Nanobody design against an HTH arsR-type domain-containing protein

The binder covered a surface of strands, loops and neighbouring helices on an HTH arsR-type domain-containing protein from Alphaproteobacteria, where charged side chains lay among hydrophobic ones. All structures and binding outcomes described here were predicted by computation, and none came from an experiment.

Target sequence: MQKLFKALASEPRRRILSYLAAEPLTVGEIADNFEMTLPSISRHLALLKEAGLVREQKRGQYVLYSLAKERLADQLYEFLAPFCPDAQRITDERGRKGGRSKARALN

Starting nanobody (VHH) sequence: EVQLVESGGGLVQAGGSLRLSCAASGFTSSPPYMYWYRQAPGKEREWVAAISRGGRTYYADSVKGRFTISRDNSKNTVYLQMNSLKPEDTAVYYCNVLNYDSDGNLVDYWGQGTQVTVSS

The two are predicted to dock like this:
Amino acid sequence: MQKLFKALASEPRRRILSYLAAEPLTVGEIADNFEMTLPSISRHLALLKEAGLVREQKRGQYVLYSLAKERLADQLYEFLAPFCPDAQRITDERGRKGGRSKARALN
Amino acid sequence: EVQLVESGGGLVQAGGSLRLSCAASGFTSSPPYMYWYRQAPGKEREWVAAISRGGRTYYADSVKGRFTISRDNSKNTVYLQMNSLKPEDTAVYYCNVLNYDSDGNLVDYWGQGTQVTVSS
């Protein structure tokens, strides 16, 4: 949980996540939206990956980054559960359904 | 329901040209990336080219300067213009889209493939 909040505390990392929410992107495509160097963007992506918020996937000669939407949602719901009974029920239902329904994605 | 339908394959002599098409349907918006892959008999499937929604293009080294990828976002169709074809380009060519599904999972969608055969 501390890695999640550390990752989200950075404005550039929150902006990177918002771009990846719309579509998967390469590091160069992400960098096109910032006045930052490619190494700087790559460091932010490494921190997001360590927090479990993004995934990388090789596509030919390029690495494509995507948002791990289910992991972000699960971590936030887990944090909210002690503060709200409805959030706890939603988190429990998502965890139960998410664990069993992935088997059909193998087509 | 997502469907990808390739067309335009066939038999051609070395040095010839072919144009492949892939019509994508069932997406709520234009896919962010559309890809071409190919698979020769007994070999693993390999990436050939990619194009973003904004028109940014990418090519494998083996096809640079000979192949051109393009797309028509209004028709959700991707094209592959293949020039100066070589026998080593013989393969089944597949259209591919990588995108989020309705649950937010990252999913690969594949077409059935179209055969390209280049005779020497």

Residues are numbered sequentially along each chain, not by an antibody scheme. Every mutation was in the binder, whose three binding loops are called CDR1, CDR2 and CDR3. A script chose the mutations, and each variant was made from the running best and compared with it, beginning with the starting design.

1. Y33Q+Y100L+N105K changed two loops. Y33 in CDR1 had hydrogen-bonded to target E29 and rested against target L64. In CDR3, Y100 had hydrogen-bonded to the target backbone at L20 and L67 and lain against E23 and S66, while N105 had grazed target E70. With these mutations, the complex was predicted to form far less readily. The binder could not be placed reliably. Losing two tyrosine rings and their hydrogen bonds was a plausible cause, though no mutation was tested alone.

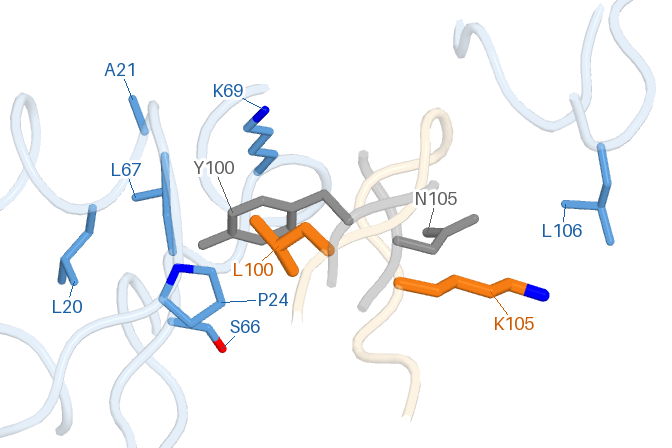
Y100L and N105K are shown near target L20, P24, S66 and L67, with old side chains gray, new ones orange and target residues blue. In every panel, a dashed line is a polar contact in that particular model; only those that persist from model to model count as bonds in the text.

2. L98I+G104N altered CDR3, where L98 had leaned on target R59 and G104 had just reached target K69. The predicted outcome for engagement of the target was a loss. No dependable model of the complex emerged. Isoleucine may have fitted poorly, or the loop may have needed the flexibility of glycine.

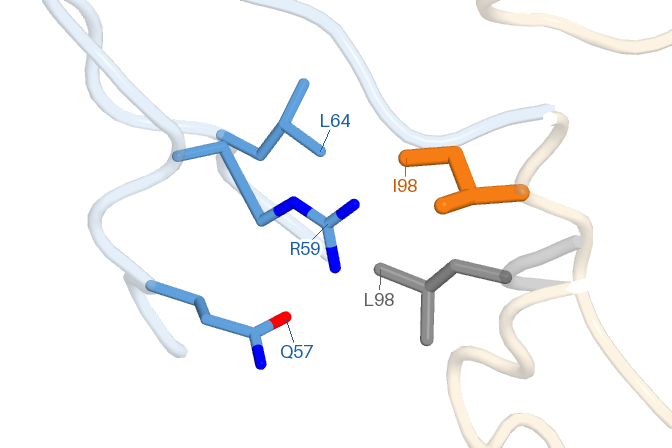
L98I is shown with target Q57, R59 and L64.

3. L98F+Y100L replaced the leucine beside target R59 and the tyrosine bonded to the target backbone at L20 and L67. The variant was computed to be affinity-reducing, and its position on the target was uncertain. Phenylalanine may have been too bulky, and leucine had no hydroxyl to offer, but the two effects could not be separated.

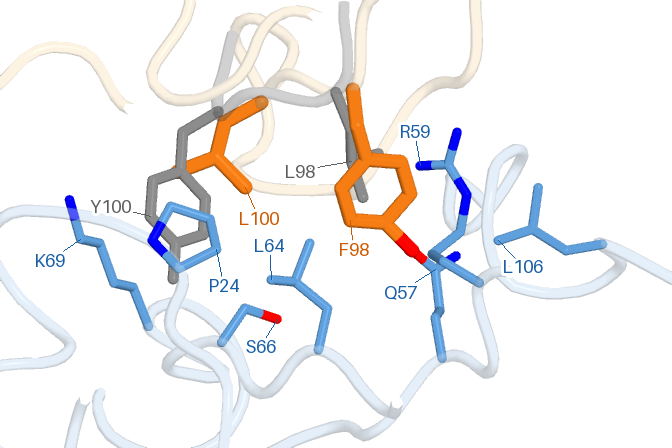
L98F and Y100L are shown with target P24, Q57, R59, L64 and S66.

4. Y100I+D108G changed the same tyrosine together with D108, the CDR3 aspartate that had formed a salt bridge with target R59. The complex was expected to form far less readily, and no trustworthy contacts could be read from it. Neither new residue could reproduce the polar bonds of the old side chain, so CDR3 may have lost its hold in both places.

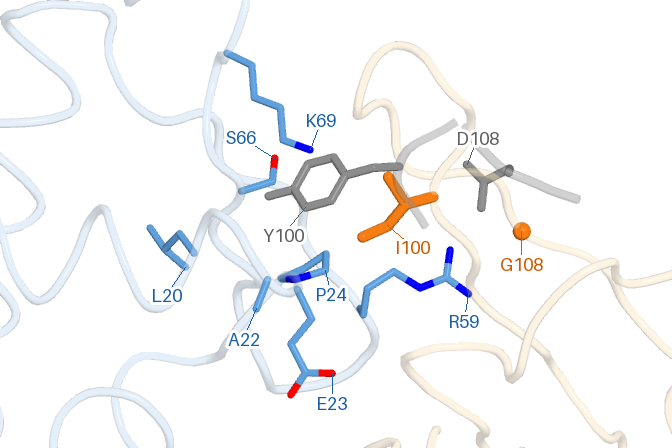
Y100I and D108G are shown with target L20, E23, P24, R59 and S66.

5. D108E lengthened the acidic side chain paired with target R59 by one methylene group. The modelled outcome for engagement was essentially no change, and the starting design remained the running best. E108 kept the salt bridge, suggesting that charge mattered more here than exact reach.

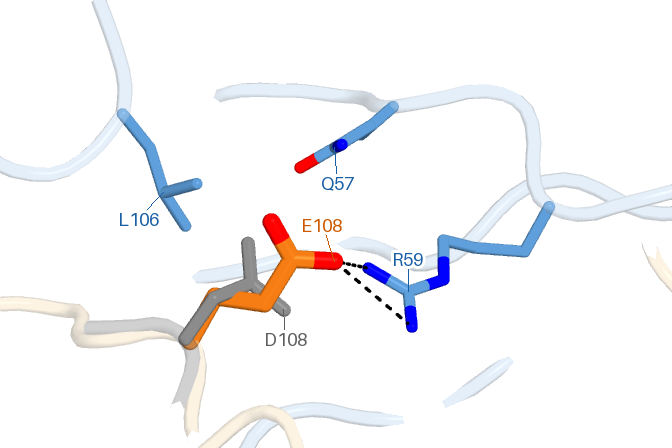
D108E is shown with target Q57 and R59.

6. Y33I+L98V put smaller, branched side chains in place of Y33, which had touched target E29 and L64, and L98, which had touched target R59. This was predicted to be an affinity-enhancing change, and both mutations entered the running best. I33 now lay against target Y62, as did binder Y35, and V98 reached target L64 as well as R59. The hydrogen bonds from binder Y33 to target E29 and from binder N96 to target R59 disappeared. A closer hydrophobic fit probably outweighed them, although neither mutation could be credited alone.

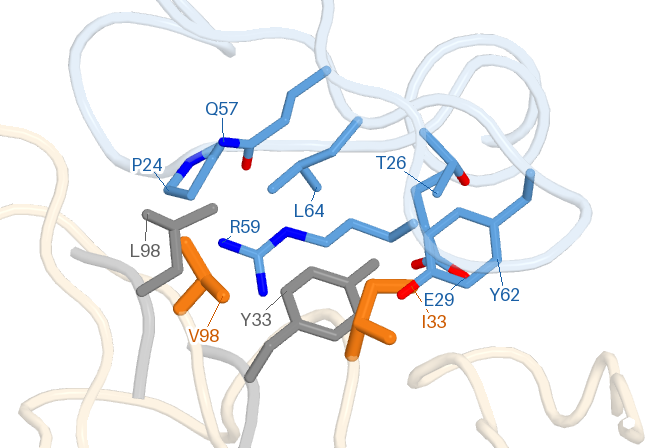
Y33I and L98V are shown with target E29, R59, Y62 and L64.

7. N96E introduced an acid at a CDR3 position that by now only brushed target R59. The complex was predicted to form about as readily as before, and the mutation was not kept. E96 made a salt bridge with target R59, while binder V98 lost contact with that arginine. The gain and the loss may have cancelled.

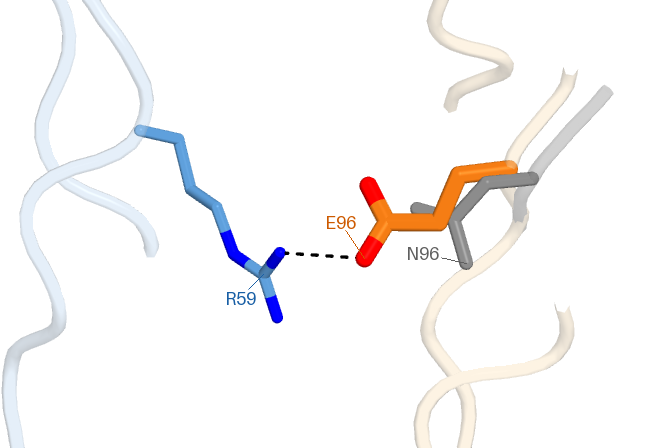
N96E is shown with target R59.

8. I33E+Y59F+D108V involved all three loops. I33 had rested on target Y62, the backbone of Y59 had hydrogen-bonded to target Q61, and D108 had paired with target R59. The computed outcome for engagement was a large loss, with no reliable arrangement of the two proteins. Putting a charge into a hydrophobic contact and removing a salt bridge were both likely costs. Y59F seemed less suspect, since its contact had run through the backbone.

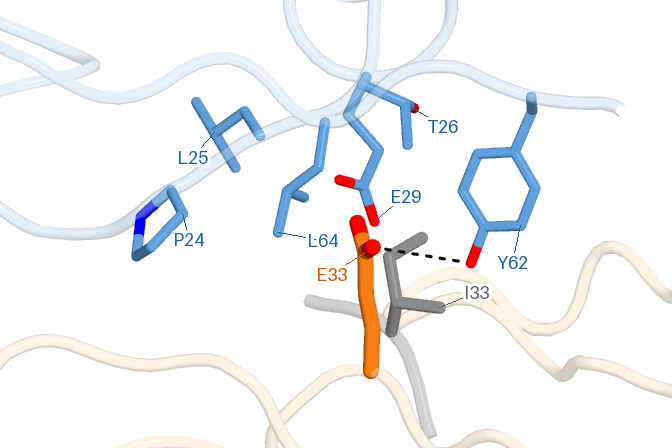
I33E is shown with target T26, E29, Y62 and L64.

9. Y35E replaced a CDR1 tyrosine that had lain against target R59 and Y62 and hydrogen-bonded to the latter. The variant was modelled as strongly affinity-enhancing and became the running best. E35 formed a salt bridge with target R59 while still touching and hydrogen-bonding to Y62. Binder N96 regained its hydrogen bond to target R59, and binder R56 gained bonds to target E29 and the G28 backbone, although binder L106 left target S66. A carboxylate here apparently suited both the arginine and the tyrosine hydroxyl. The contrast with N96E suggested that the placement of an acid mattered as much as its charge.

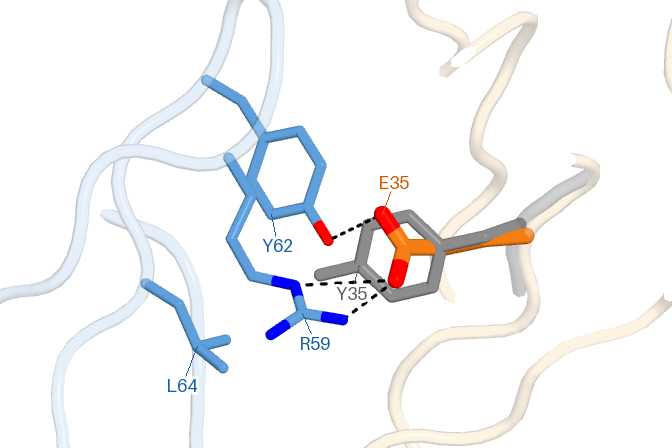
Y35E is shown with target R59, Y62 and L64.

10. R53K+R56M+L106F changed CDR2 and CDR3. R53 had paired with target E23, R56 had bonded to the target's G28 backbone and formed salt bridges with E29 and D32, and binder L106 had touched target P24 and L64. The complex was predicted to form more readily, and all three mutations were carried forward. K53 kept its salt bridge, and M56 lay along target G28 and E29. F106 spread across target P24, R55, Q57, L64, Y65 and S66, and binder D103 gained bonds to target R55 while approaching the like-charged E70. A few packing contacts were lost elsewhere. The ring's broad coverage of the strands was a plausible benefit, but this variant did not isolate it.

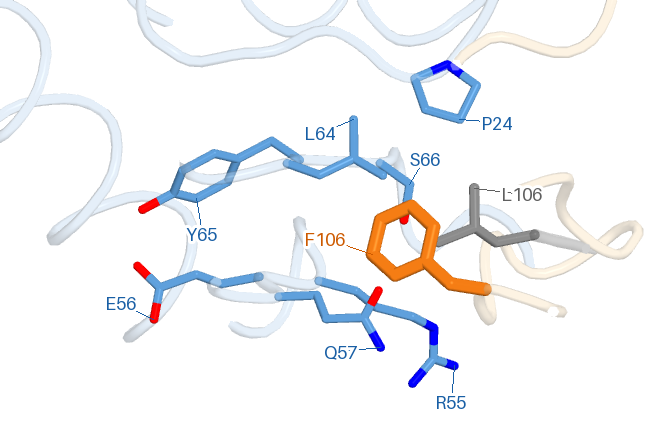
L106F is shown with target P24, R55, Q57, L64, Y65 and S66.

11. F106Y added a hydroxyl to the ring that had covered target P24 and the adjoining strands. The predicted outcome for engagement was a loss. Y106 hydrogen-bonded to target Q57 and R59 but no longer touched R55 or Y65. Target R55 also lost its salt bridge with binder D103 and its packing against binder N105. The hydroxyl seemed to draw the ring toward polar partners at the expense of a better overall fit.

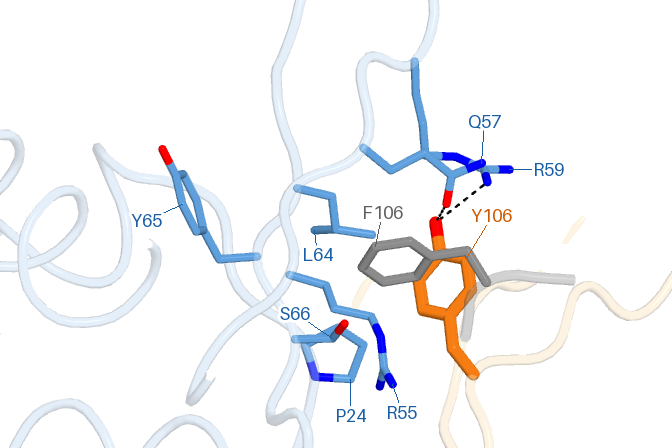
F106Y is shown with target P24, R55, Q57, R59 and L64.

12. Y100H+G104Q+F106H reworked CDR3, where Y100 had rested on target E23 and P24, the G104 backbone had bonded to target S66, and F106 had covered the strands. The variant was computed to be strongly affinity-reducing. H100 kept the tyrosine's contacts, and Q104 added hydrogen bonds to the target backbone at A21 and L67. H106 bonded to target Q57 and S66 but, like Y106, gave up R55 and Y65. A more polar ring may again have fitted poorly, though the contacts did not explain the size of the loss.

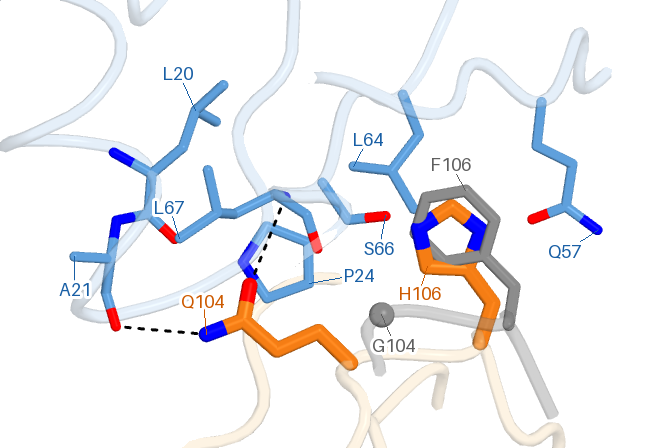
G104Q and F106H are shown with target A21, P24, Q57, S66 and L67.

13. Y59K+N96P replaced Y59, now only in glancing contact with target Q61, and N96, which had hydrogen-bonded to target R59. The complex was expected to form less readily. Binder K59 made a backbone hydrogen bond to target Q61, but P96 scarcely reached target R59. Other contacts shifted both ways, with binder D61 losing its bond to target Q61. Proline could not donate the lost hydrogen bond and may have strained the base of CDR3, though the lysine could also have contributed.

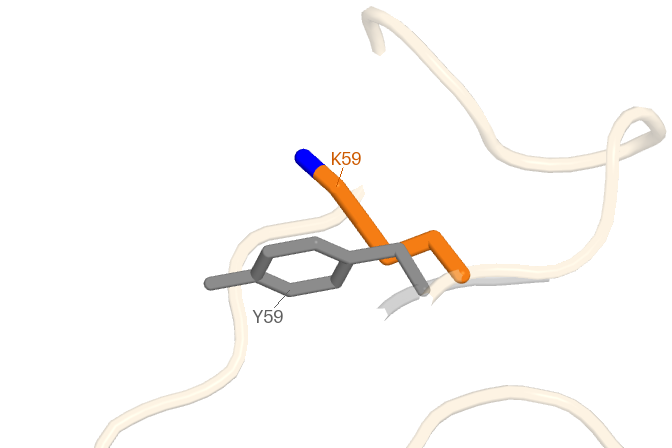
Y59K is shown with no target residue near enough to be drawn.

14. I33L+F106W+D108F changed the isoleucine against target Y62 and L64, the phenylalanine over the strands, and the aspartate paired with target R59. The modelled outcome for engagement was a large loss, and the binding geometry was unresolved. As in variants 4 and 8, the acid at binder position 108 was gone, but the bulk of tryptophan or the shape of leucine may also have mattered.

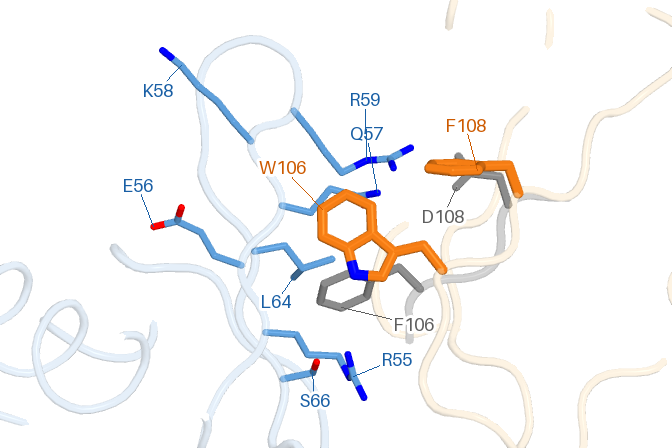
F106W and D108F, laid onto the earlier design's pose, are shown with target R55, Q57, R59 and L64.

15. S52W put a large aromatic residue in place of a CDR2 serine that had hydrogen-bonded to target E29. This was predicted to be a strongly affinity-reducing change. W52 pressed against target L25 and E29 without that hydrogen bond, and binder D103 lost its salt bridge with target R55. The indole probably crowded a spot suited to a small polar group and may have shifted the binder.

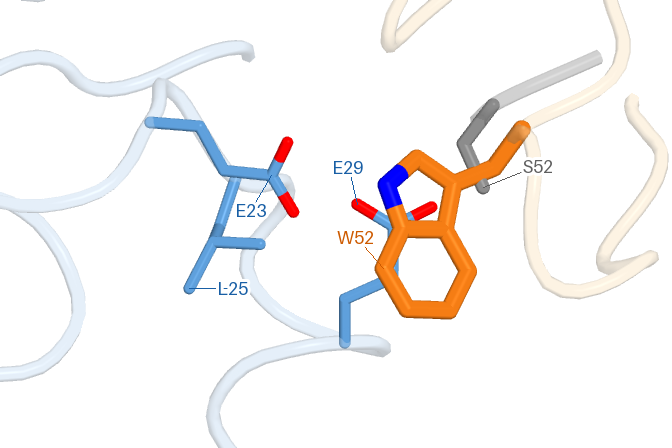
S52W is shown with target E23, L25 and E29.

16. I33Y+M56R+F106L restored three starting residues. I33 had touched target Y62 and L64, M56 target G28 and E29, and F106 target P24 and the strands. The complex was computed to form less readily. Y33 recovered its hydrogen bond to target E29 and R56 its salt bridge with target D32, but binder L106 reached only target P24 and S66. Binder D61 and D103 also lost hydrogen bonds. The result fitted the idea that broad packing outweighed the restored polar bonds, without singling out one reversal.

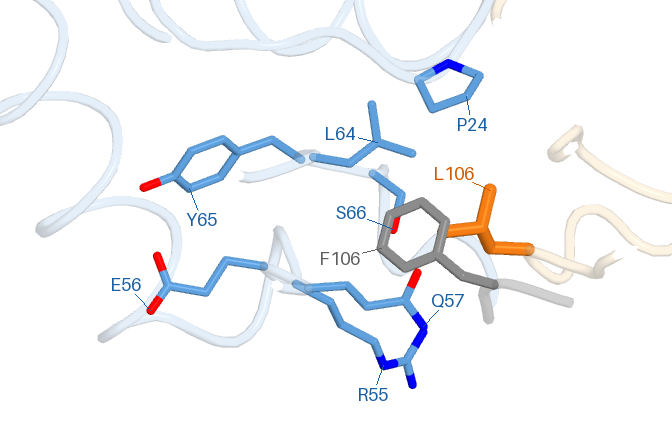
F106L is shown with target P24, R55, Q57, L64, Y65 and S66.

17. D103R reversed a charge in CDR3. D103 had made a salt bridge and a backbone hydrogen bond with target R55, and had bonded to the target backbone at K69 and E70, close to the E70 carboxylate. The predicted outcome for engagement was little or no change, so the running best stood. R103 kept the backbone bond to target R55 and the contact with E70. Relief of charge repulsion may have offset the lost bonds, or those bonds may have been worth little.

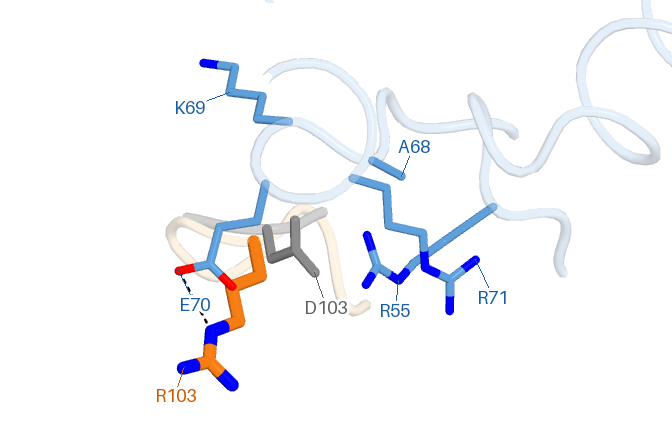
D103R is shown with target R55, K69 and E70.

18. G54Q added a side chain to a CDR2 position that had only skimmed target E29. The variant was modelled as roughly affinity-neutral and was not retained. Q54 lay against target E29 and made a backbone hydrogen bond to it, and binder S52 also settled against that glutamate. These extra contacts may have merely replaced interactions with water.

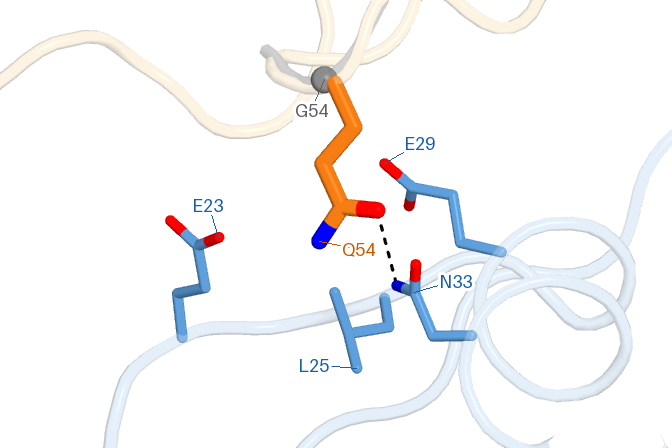
G54Q is shown with target E23, L25 and E29.

19. D103N removed the charge from the aspartate that had paired with target R55 and sat beside target E70. The complex was predicted to form about as readily, and the mutation was not kept. Like R103, N103 retained the backbone bond to target R55 and the contact with E70. The salt bridge thus appeared dispensable, and its loss was unlikely to explain variants 11, 12 and 15.

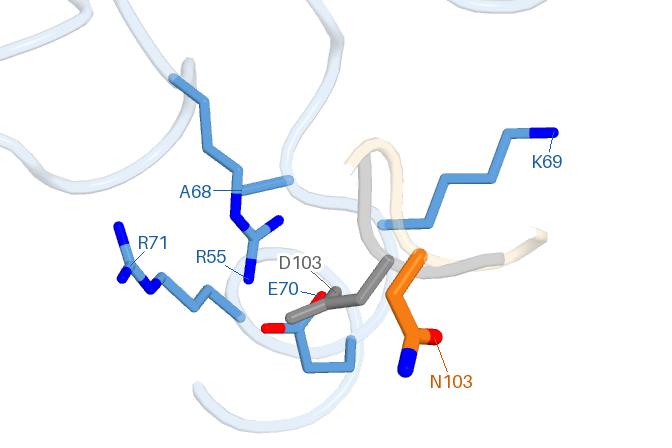
D103N is shown with target R55, K69 and E70.

The best design overall was variant 10, which carried Y33I+Y35E+R53K+R56M+L98V+L106F and was predicted to bind far better than the starting nanobody. Its interface was modelled with confidence.

Final sequence: EVQLVESGGGLVQAGGSLRLSCAASGFTSSPPIMEWYRQAPGKEREWVAAISKGGMTYYADSVKGRFTISRDNSKNTVYLQMNSLKPEDTAVYYCNVVNYDSDGNFVDYWGQGTQVTVSS

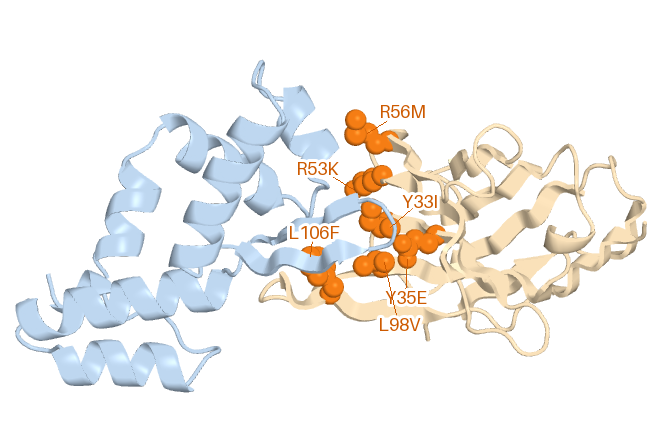
The whole final complex is shown with the target pale blue, the binder pale orange and the side chains that differ from the start as orange spheres.

The predictions favored a binder that met target R59 with well-placed acids. Glutamate at binder position 35, which also hydrogen-bonded to target Y62, gave the only gain traced to a single mutation. Aspartate or glutamate served at binder position 108, whereas an acid at 96 added nothing. Around this polar center the predictions favored hydrophobic packing, with binder I33 against target Y62 and L64, binder V98 against target R59, and binder F106 across target P24 and the strands, although each arrived with other mutations. Near target E23 and E29, the favored binder had a small polar S52, a basic residue at 53, methionine at 56 and tyrosine at 100. Binder W47, Y58 and D61 held the region of target Q61 and Y62 but were never varied, and positions 54 and 103 tolerated the changes tried.

The predictions most clearly disfavored tryptophan at binder position 52 and a hydroxyl on the ring at 106. Every variant that replaced Y100 or removed the acid at 108 also fared worse, though always alongside other mutations. Extra hydrogen bonds and salt bridges did not by themselves improve predicted binding, especially when they displaced existing packing.